User: The target is L-rhamnose mutarotase, a bacterial enzyme.

Target sequence: MNRRFGQIIRLKPEGADAYIRYHSAVWKDVLDTIKQCHITNYSIYHKDNILFAYFEYAGNDFEGDMDKMAADPETQKWWAVVKPLMEPIETRNANEFWADMEEIFHLD

Starting minibinder: SLNEELLRIHFGLAKAKAEEIKEIDPEIYDQMMELINALEKAMEDGDYDKGMEIVIEFNIRFVLGEPDSGF

This is the structural model for those sequences.
Amino acid sequence: MNRRFGQIIRLKPEGADAYIRYHSAVWKDVLDTIKQCHITNYSIYHKDNILFAYFEYAGNDFEGDMDKMAADPETQKWWAVVKPLMEPIETRNANEFWADMEEIFHLD
Amino acid sequence: SLNEELLRIHFGLAKAKAEEIKEIDPEIYDQMMELINALEKAMEDGDYDKGMEIVIEFNIRFVLGEPDSGF
């Protein structure tokens, strides 16, 4: 059974158009790394400069796969251009960029 | 691909970040401005690949690497 993740963050008003434009053509090596780390059903939704992301993890070593993603040079370059466009929410947990959301309902 | 509008947005964000640091750490501000000036030159020359390289370097050095407990 895949693990499910919901995450939330804000966009800086001056960065929102660029963020959306970057996501119209995500770099191939970034997409490949996401797949190699067993992330699936990855969607990012936008409204009123709020981003909601949903994804599932189909692997068996989440921490190991997230370490591989963070070590990928192309992913680091991708983060270098997209993270400055975003604004973490104030109620995030320590060390979060995107804030994890509690799943309050699920139906198979 | 990246175009002039994307670089202008990054240029504005970089300048805003440098202004936050100017009175706090003038040495870091000077380092930021070296890259910001190089970015402006690349944009004036229409060298968007170079501009993107500079944006990535700036953000890795000064934006993403900020200490969690720093100023």

Nothing here has been made or measured; the structures and binding effects are all predictions.

Does I56D+L64V in the binder sacrifice binding strength?

Advisor: Yes, predicted strength falls sharply, and no reliable pose emerges. In the starting design, helix 3 lays I56 against target K77, A80 and V81, and L64 against W79, A80 and K83. Putting a charge on this largely nonpolar patch and shortening the leucine could each be costly. The starting design remains the template.

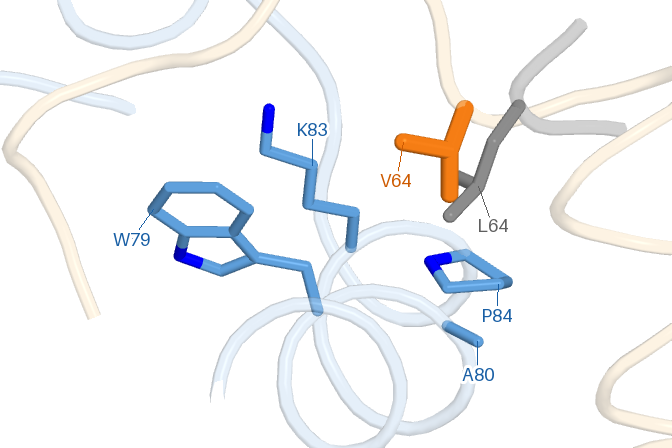
L64V beside target W79, A80 and K83, with the old side chain gray, the new one orange and target residues blue. Dashes in these pictures mark polar contacts in a single prediction; the discussion ignores those that don't recur across predictions.

User: How should S69R+F71A rank against the template?

Advisor: Above it in predicted binding, so it becomes the template. Neither residue in the binder's tail had a stable contact before. Now R69 rests on target F62 and M66, while A71 lies against Y42 and hydrogen-bonds through its backbone to Y42 and W98. Anchoring a loose tail probably helps, though either edit could be responsible.

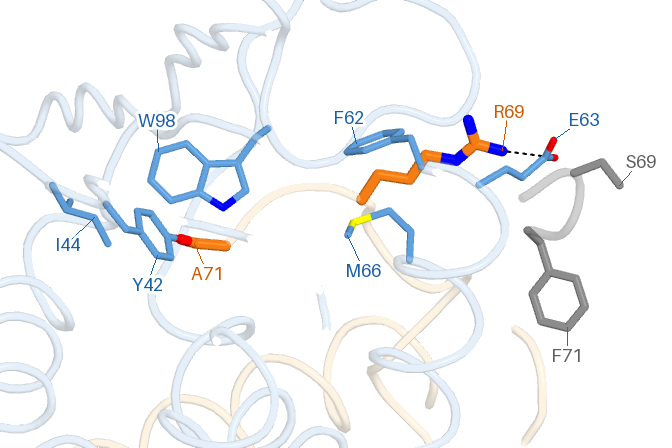
S69R and F71A with target Y42, F62, M66 and W98.

User: What would you expect from R8Y+R69S+G70F+A71F?

Advisor: Expect weaker binding, so the template stays. Binder F70 gains packing on target F55, F62 and M66, and F71 reaches a hydrophobic pocket including V30, I34 and W78. However, S69 gives up the arginine's packing, and position 71 loses its backbone bond to Y42. Position 8 has no lasting contact either way. Those losses may outweigh the added aromatic surface.

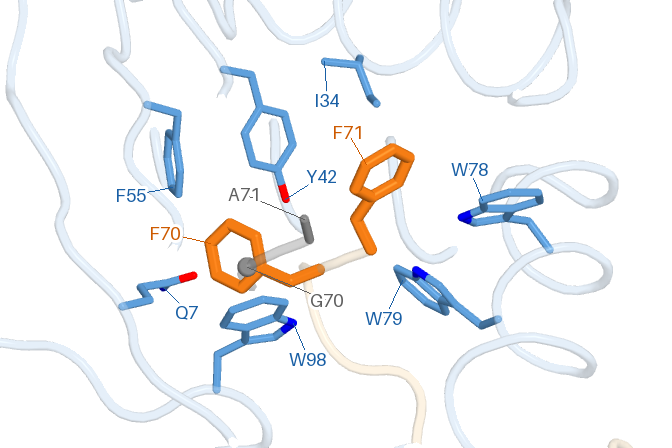
G70F and A71F among target I34, Y42, F55 and W78.

User: Does I9F+N59Y+L64F+R69T sacrifice strength?

Advisor: Yes, heavily in the prediction, which finds no convincing pose. In the template, I9 touches target A18, N59 hydrogen-bonds to the backbone of A80, L64 sits beside it, and R69 lies on F62 and M66. Aromatic rings may crowd the close-fitting helices, but no single edit can be blamed.

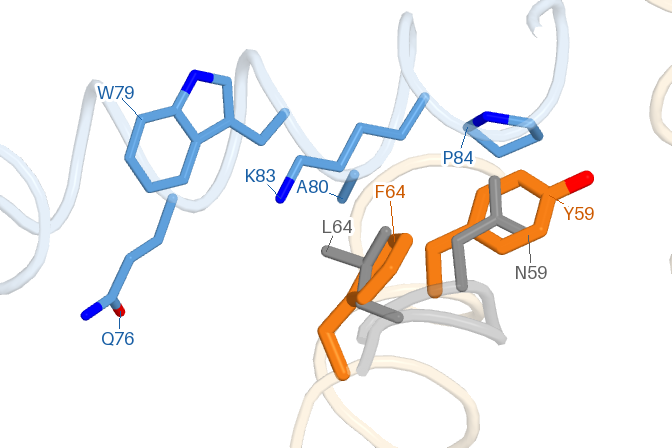
N59Y and L64F near target W79, A80, K83 and P84.

User: Where should M43I+P67L+D68P+A71R rank?

Advisor: Far above the template in the prediction, and all these edits carry forward. Binder R71 replaces alanine's backbone bonds with hydrogen bonds to target Q7 and Y42, and packs against W79 and W98. Arginine suits such a site, pairing hydrogen-bond donors with a flat group that can lie against aromatic rings.

Binder L67 covers target K83 and F97, where proline only grazed K83. P68 extends the aspartate's F97 contact to N95 and E96, and may stiffen the tail. The backbones of P68 and G70 both bond to K83. Position 43 stays clear of the target, and the credit cannot be divided.

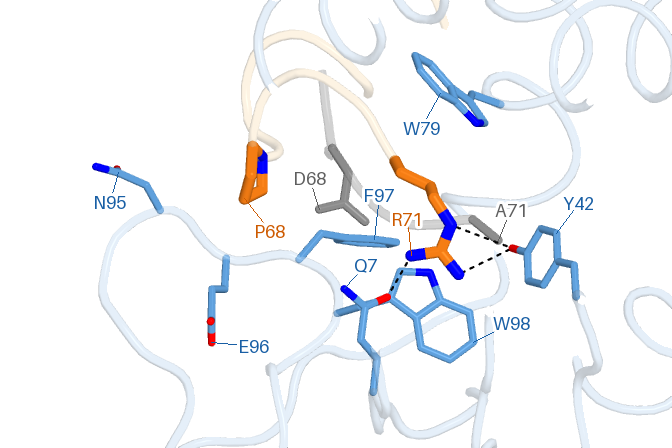
D68P and A71R with target Q7, Y42, W79, F97 and W98.

User: What would you expect from K17R+R71F?

Advisor: Expect much weaker binding. Binder F71 enters the pocket around target V30, I34 and W78 and forms backbone hydrogen bonds, but abandons arginine's contacts with Q7 and W98. Binder L67 also leaves K83 and F97, and L64 leaves A80. Since position 17 makes no stable contact, losing the arginine is the likelier cause.

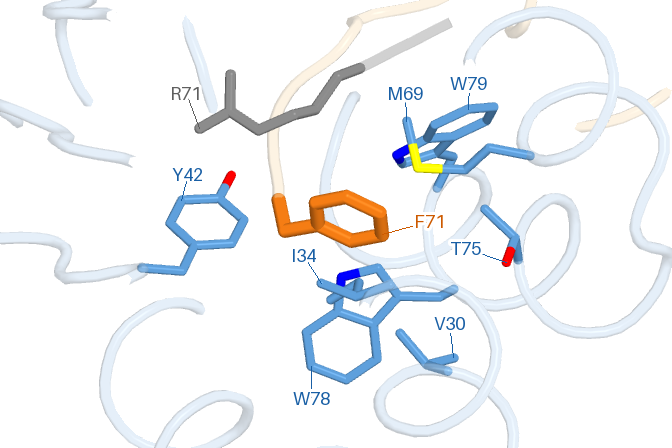
R71F among target V30, I34, Y42, W78 and W79.

User: Does A16K+E23K sacrifice strength?

Advisor: No, predicted strength is roughly preserved, and the template is unchanged. Both positions lie on helix 1 without firm target contacts. The new K16 only brushes target E14, and K23 finds no partner. Binder R71 loses its W79 packing, apparently at little cost.

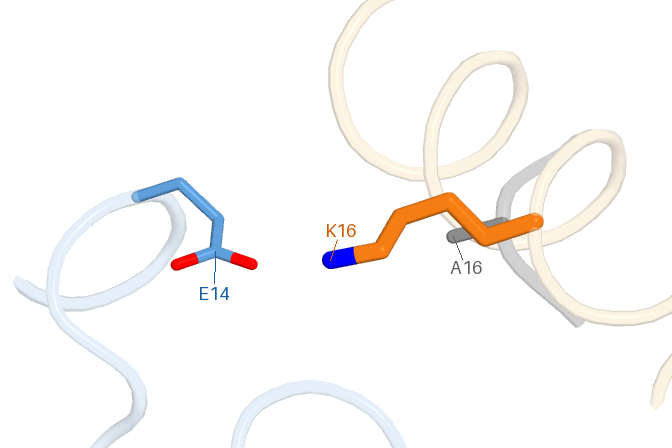
A16K near target E14.

User: How should L2E+E5W+H10W+L13N rank?

Advisor: Far below the template, by prediction. On helix 1, E2 gains a salt bridge to target R21 while W5 trades that bridge for packing on D17 and R21. W10 retains the hydrogen bond to Y22 and spreads from V81 onto P84 and L85, but N13 scarcely reaches E14, which leucine covered. Binder L64 and P68 also lose contacts with K83, so the bulkier helix may disturb the fit farther along.

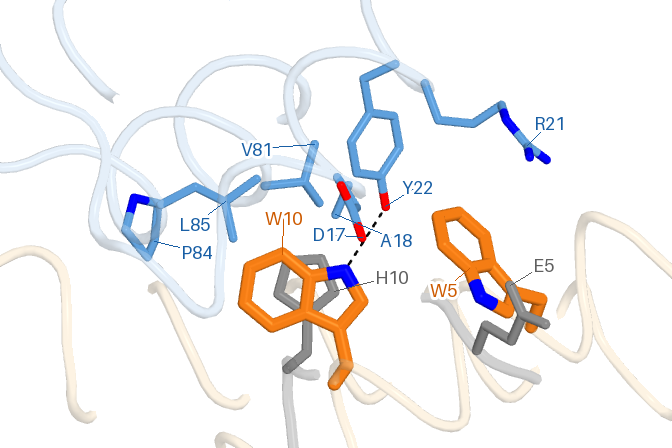
E5W and H10W with target D17, R21, Y22, V81 and P84.

User: What would you expect from L13F+L67V+R69I+R71M?

Advisor: Probably much weaker binding. Binder F13 broadens its contact around target E14, but the tail loses several holds. V67 leaves F97 and only skims K83. I69 touches M66 but cannot keep the salt bridge that R69 makes with target D67 in this template. M71 settles near I34 and W78, giving up Q7 and W98. Nonpolar packing seems a poor substitute for these polar links.

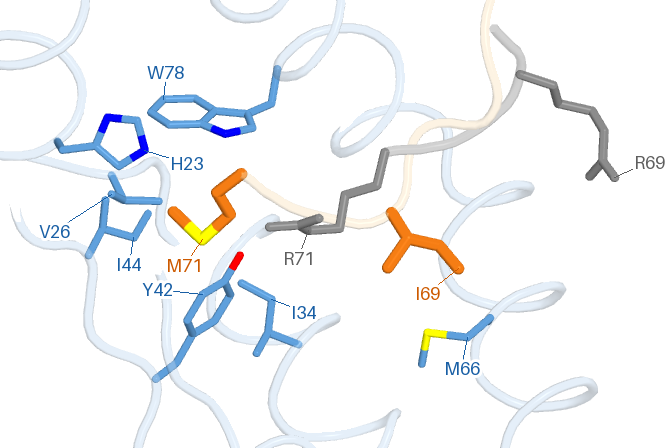
R69I and R71M with target I34, Y42, M66 and W78.

User: Does R69Y+R71F sacrifice strength?

Advisor: Yes, the predicted loss is large. Binder Y69 drops the salt bridge to target D67 and only grazes A70 and W79. F71 again lies by V30 and I34, without arginine's hydrogen bonds to Q7 and Y42. Binder L67 and G70 also release K83, suggesting that the tail's contacts depend on one another.

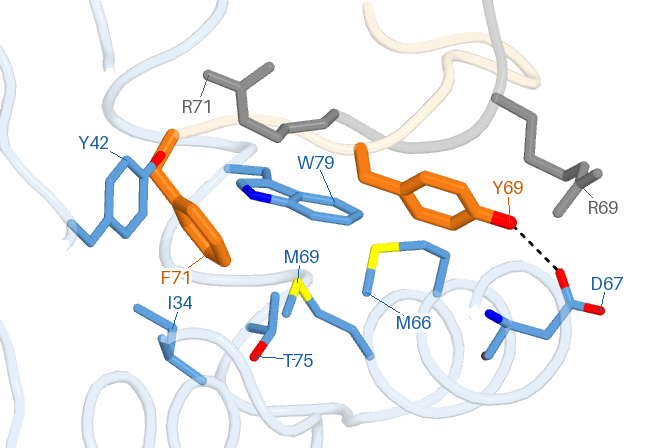
R69Y and R71F with target I34, Y42, D67 and W79.

User: Where should I56W+R71Y rank?

Advisor: Far below the template in modelled binding. Binder W56 reaches target W27 and keeps K77, but loses isoleucine's contact with V81. Y71 occupies much the same pocket as phenylalanine, and its hydroxyl does not restore the bond to Q7. Binder L67 and P68 lose their hold on K83 too. Either edit could contribute.

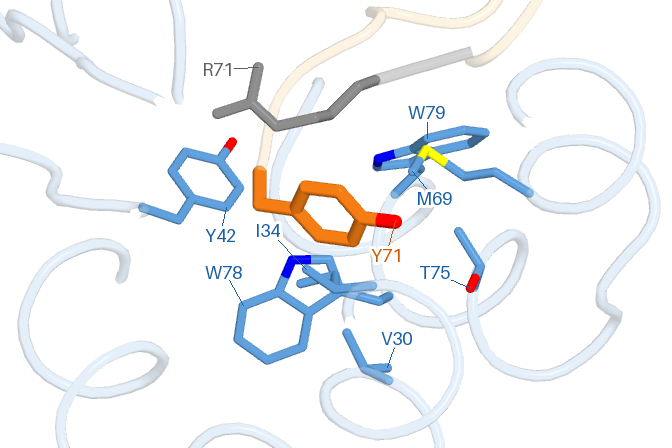
R71Y among target V30, I34, Y42 and W78.

User: What would you expect from H10F+N59Y?

Advisor: Expect far weaker binding, even with the tail's sequence intact. Binder F10 touches target P84 but loses histidine's bond to Y22 and packing on V81. Y59 extends to W79 and K83 but forfeits asparagine's bond to the A80 backbone. Binder L6, L13 and I56 lose packing while L2 and N3 gain contacts, suggesting that the helices shift. Compact polar side chains seem better suited here.

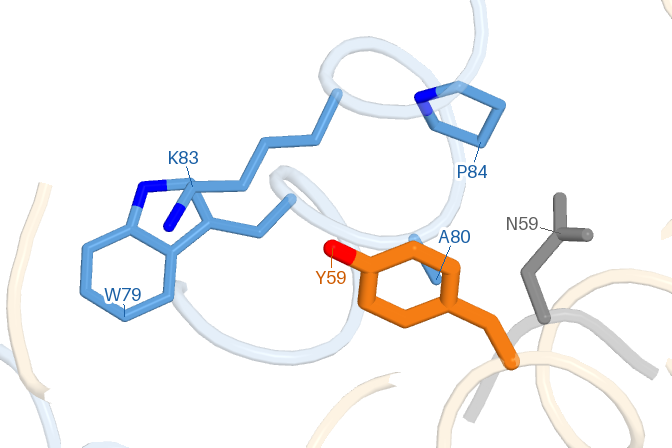
N59Y beside target W79, A80, K83 and P84.

User: Does L2Y+P68N sacrifice strength?

Advisor: Yes, binding is predicted to weaken. Binder Y2 rests on target R21 as leucine did, though E5 loses its salt bridge there. N68 bonds to target Q76 and touches W79, leaving proline's site along N95, E96 and F97. Despite new hydrogen bonds from binder L67 and R69, R71 comes off W79 and W98. Proline may help position that arginine.

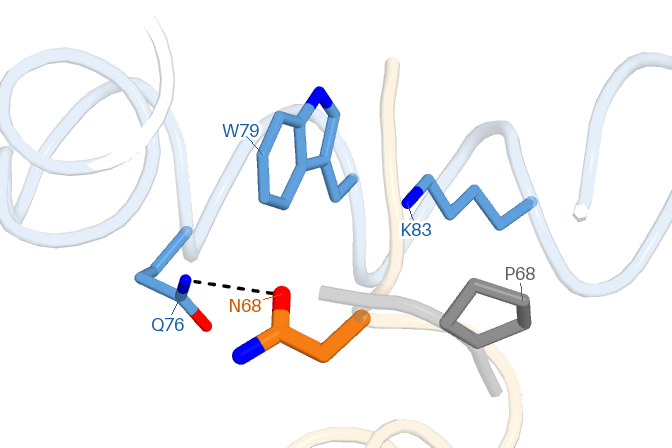
P68N with target Q76, W79 and K83.

User: How should E5Q+H10R+L64H+R71E rank?

Advisor: Far below the template, with no dependable pose predicted. The edits remove the charge that pairs with target R21, lengthen the side chain beside Y22 and V81, put a polar ring at A80, and reverse the charge that sits by Q7 and Y42. Any of these could matter.

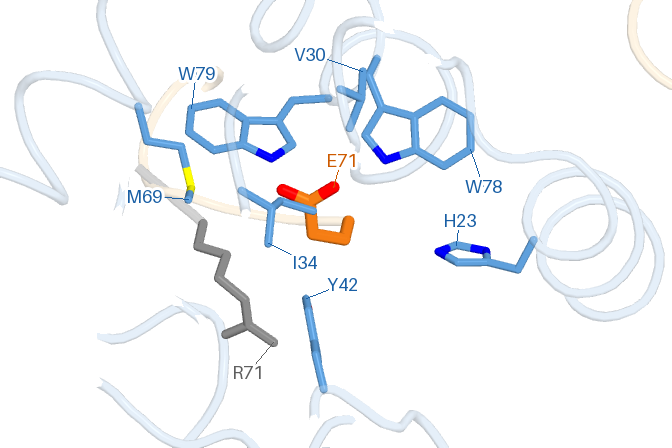
R71E laid onto the template's pose, near target I34, Y42 and W79.

User: What would you expect from E5N+L6V+P68R+R71K?

Advisor: Most likely much weaker binding. Binder N5 loses the salt bridge to target R21, and the shorter V6 keeps Y22 but misses A18. Neither R68 nor K71 holds a stable contact, and G70 loses its bond to K83. Positive charge alone may be insufficient at position 71, although the missing proline clouds that comparison.

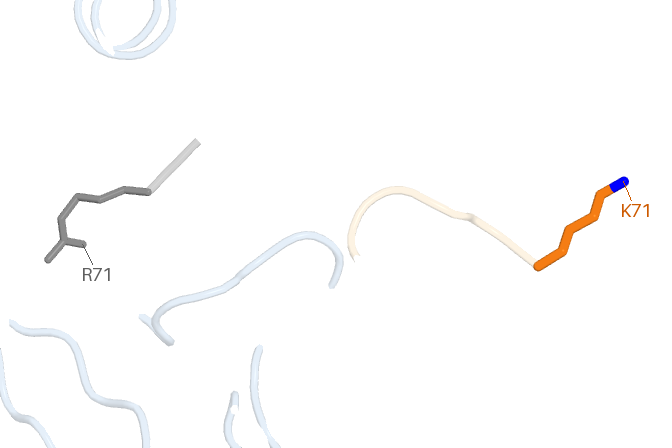
R71K, with no target residue close enough to draw.

User: Does A16K+G65K sacrifice strength?

Advisor: No, predicted strength improves, and this becomes the template. Neither position holds a stable target contact before or after. Binder L2 gains packing on target A18 and Y22, but E5 approaches the like-charged D17, H10 loses its Y22 bond, and P68 loses its K83 bond. The contacts do not explain the gain. Replacing glycine might steady the end of helix 3, but G65K is never tried alone.

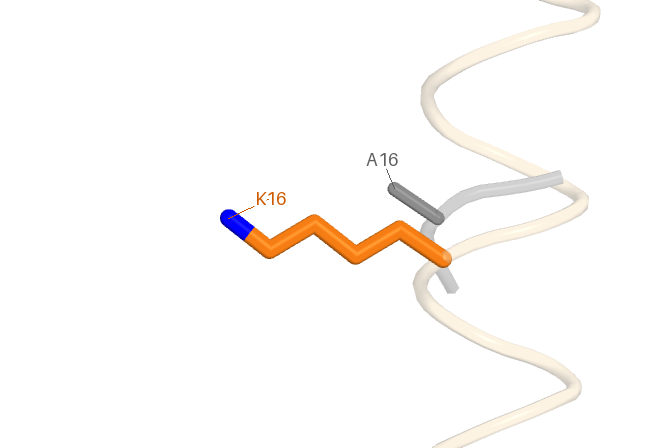
A16K, with no target residue close enough to draw.

User: Where should L64F+R71D rank?

Advisor: Far below the new template in predicted binding. Binder F64 keeps target W79 and reaches K83 and P84, but leaves A80. The short, acidic D71 retains only Y42, losing arginine's bond to Q7 and its packing on F55, W79 and W98. That lost reach plausibly explains part of the drop.

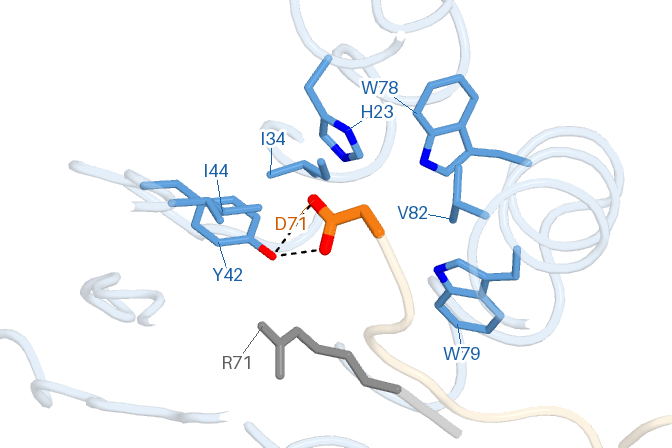
R71D near target I34, Y42, W78 and W79.

User: Which design is best overall, and what does this target want?

Advisor: The best is the A16K+G65K template, predicted with a confident interface to bind far better than the start. Relative to the start, it carries A16K+M43I+G65K+P67L+D68P+S69R+F71R.

Final sequence: SLNEELLRIHFGLAKKKAEEIKEIDPEIYDQMMELINALEKAIEDGDYDKGMEIVIEFNIRFVLKELPRGR

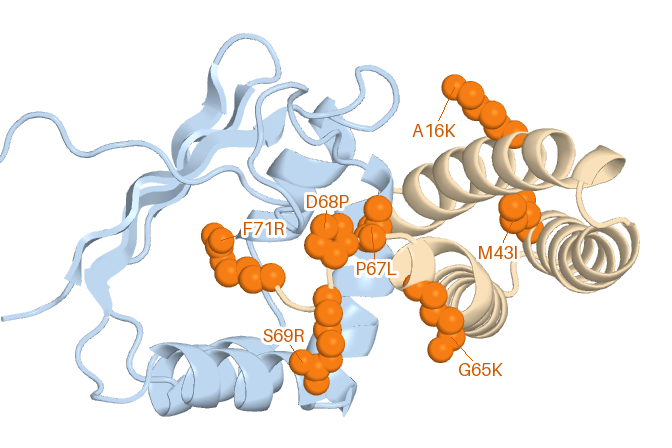
The final complex, with the target pale blue, the binder pale orange and side chains that differ from the start as orange spheres.

The predictions favor two closely packed helices and an anchored tail. On binder helix 1, aliphatic L2, L6, I9 and L13 cover target G15, A18, R21, Y22 and P84. Acidic E5 pairs with R21, and compact H10 hydrogen-bonds to the V81 backbone. On binder helix 3, nonpolar M52, I56, I60 and L64 cover the patch around target A80 and V81, while the small amide of N59 bonds to the A80 backbone.

In the tail, they favor binder L67 and P68 against target F97, the G70 backbone bonded to K83, and R69 paired with target D67. Binder R71 combines hydrogen bonds to target Q7 and Y42 with packing on F55, W79 and W98. Every variant replacing that arginine is predicted to be much worse, though each also carries other edits.

The predictions argue against large aromatics on the helices' contact faces, charged or polar replacements at binder positions 56 and 64, and losing P68. They also disfavor trading R71 for hydrophobic bulk, even when that bulk finds a pocket to fill.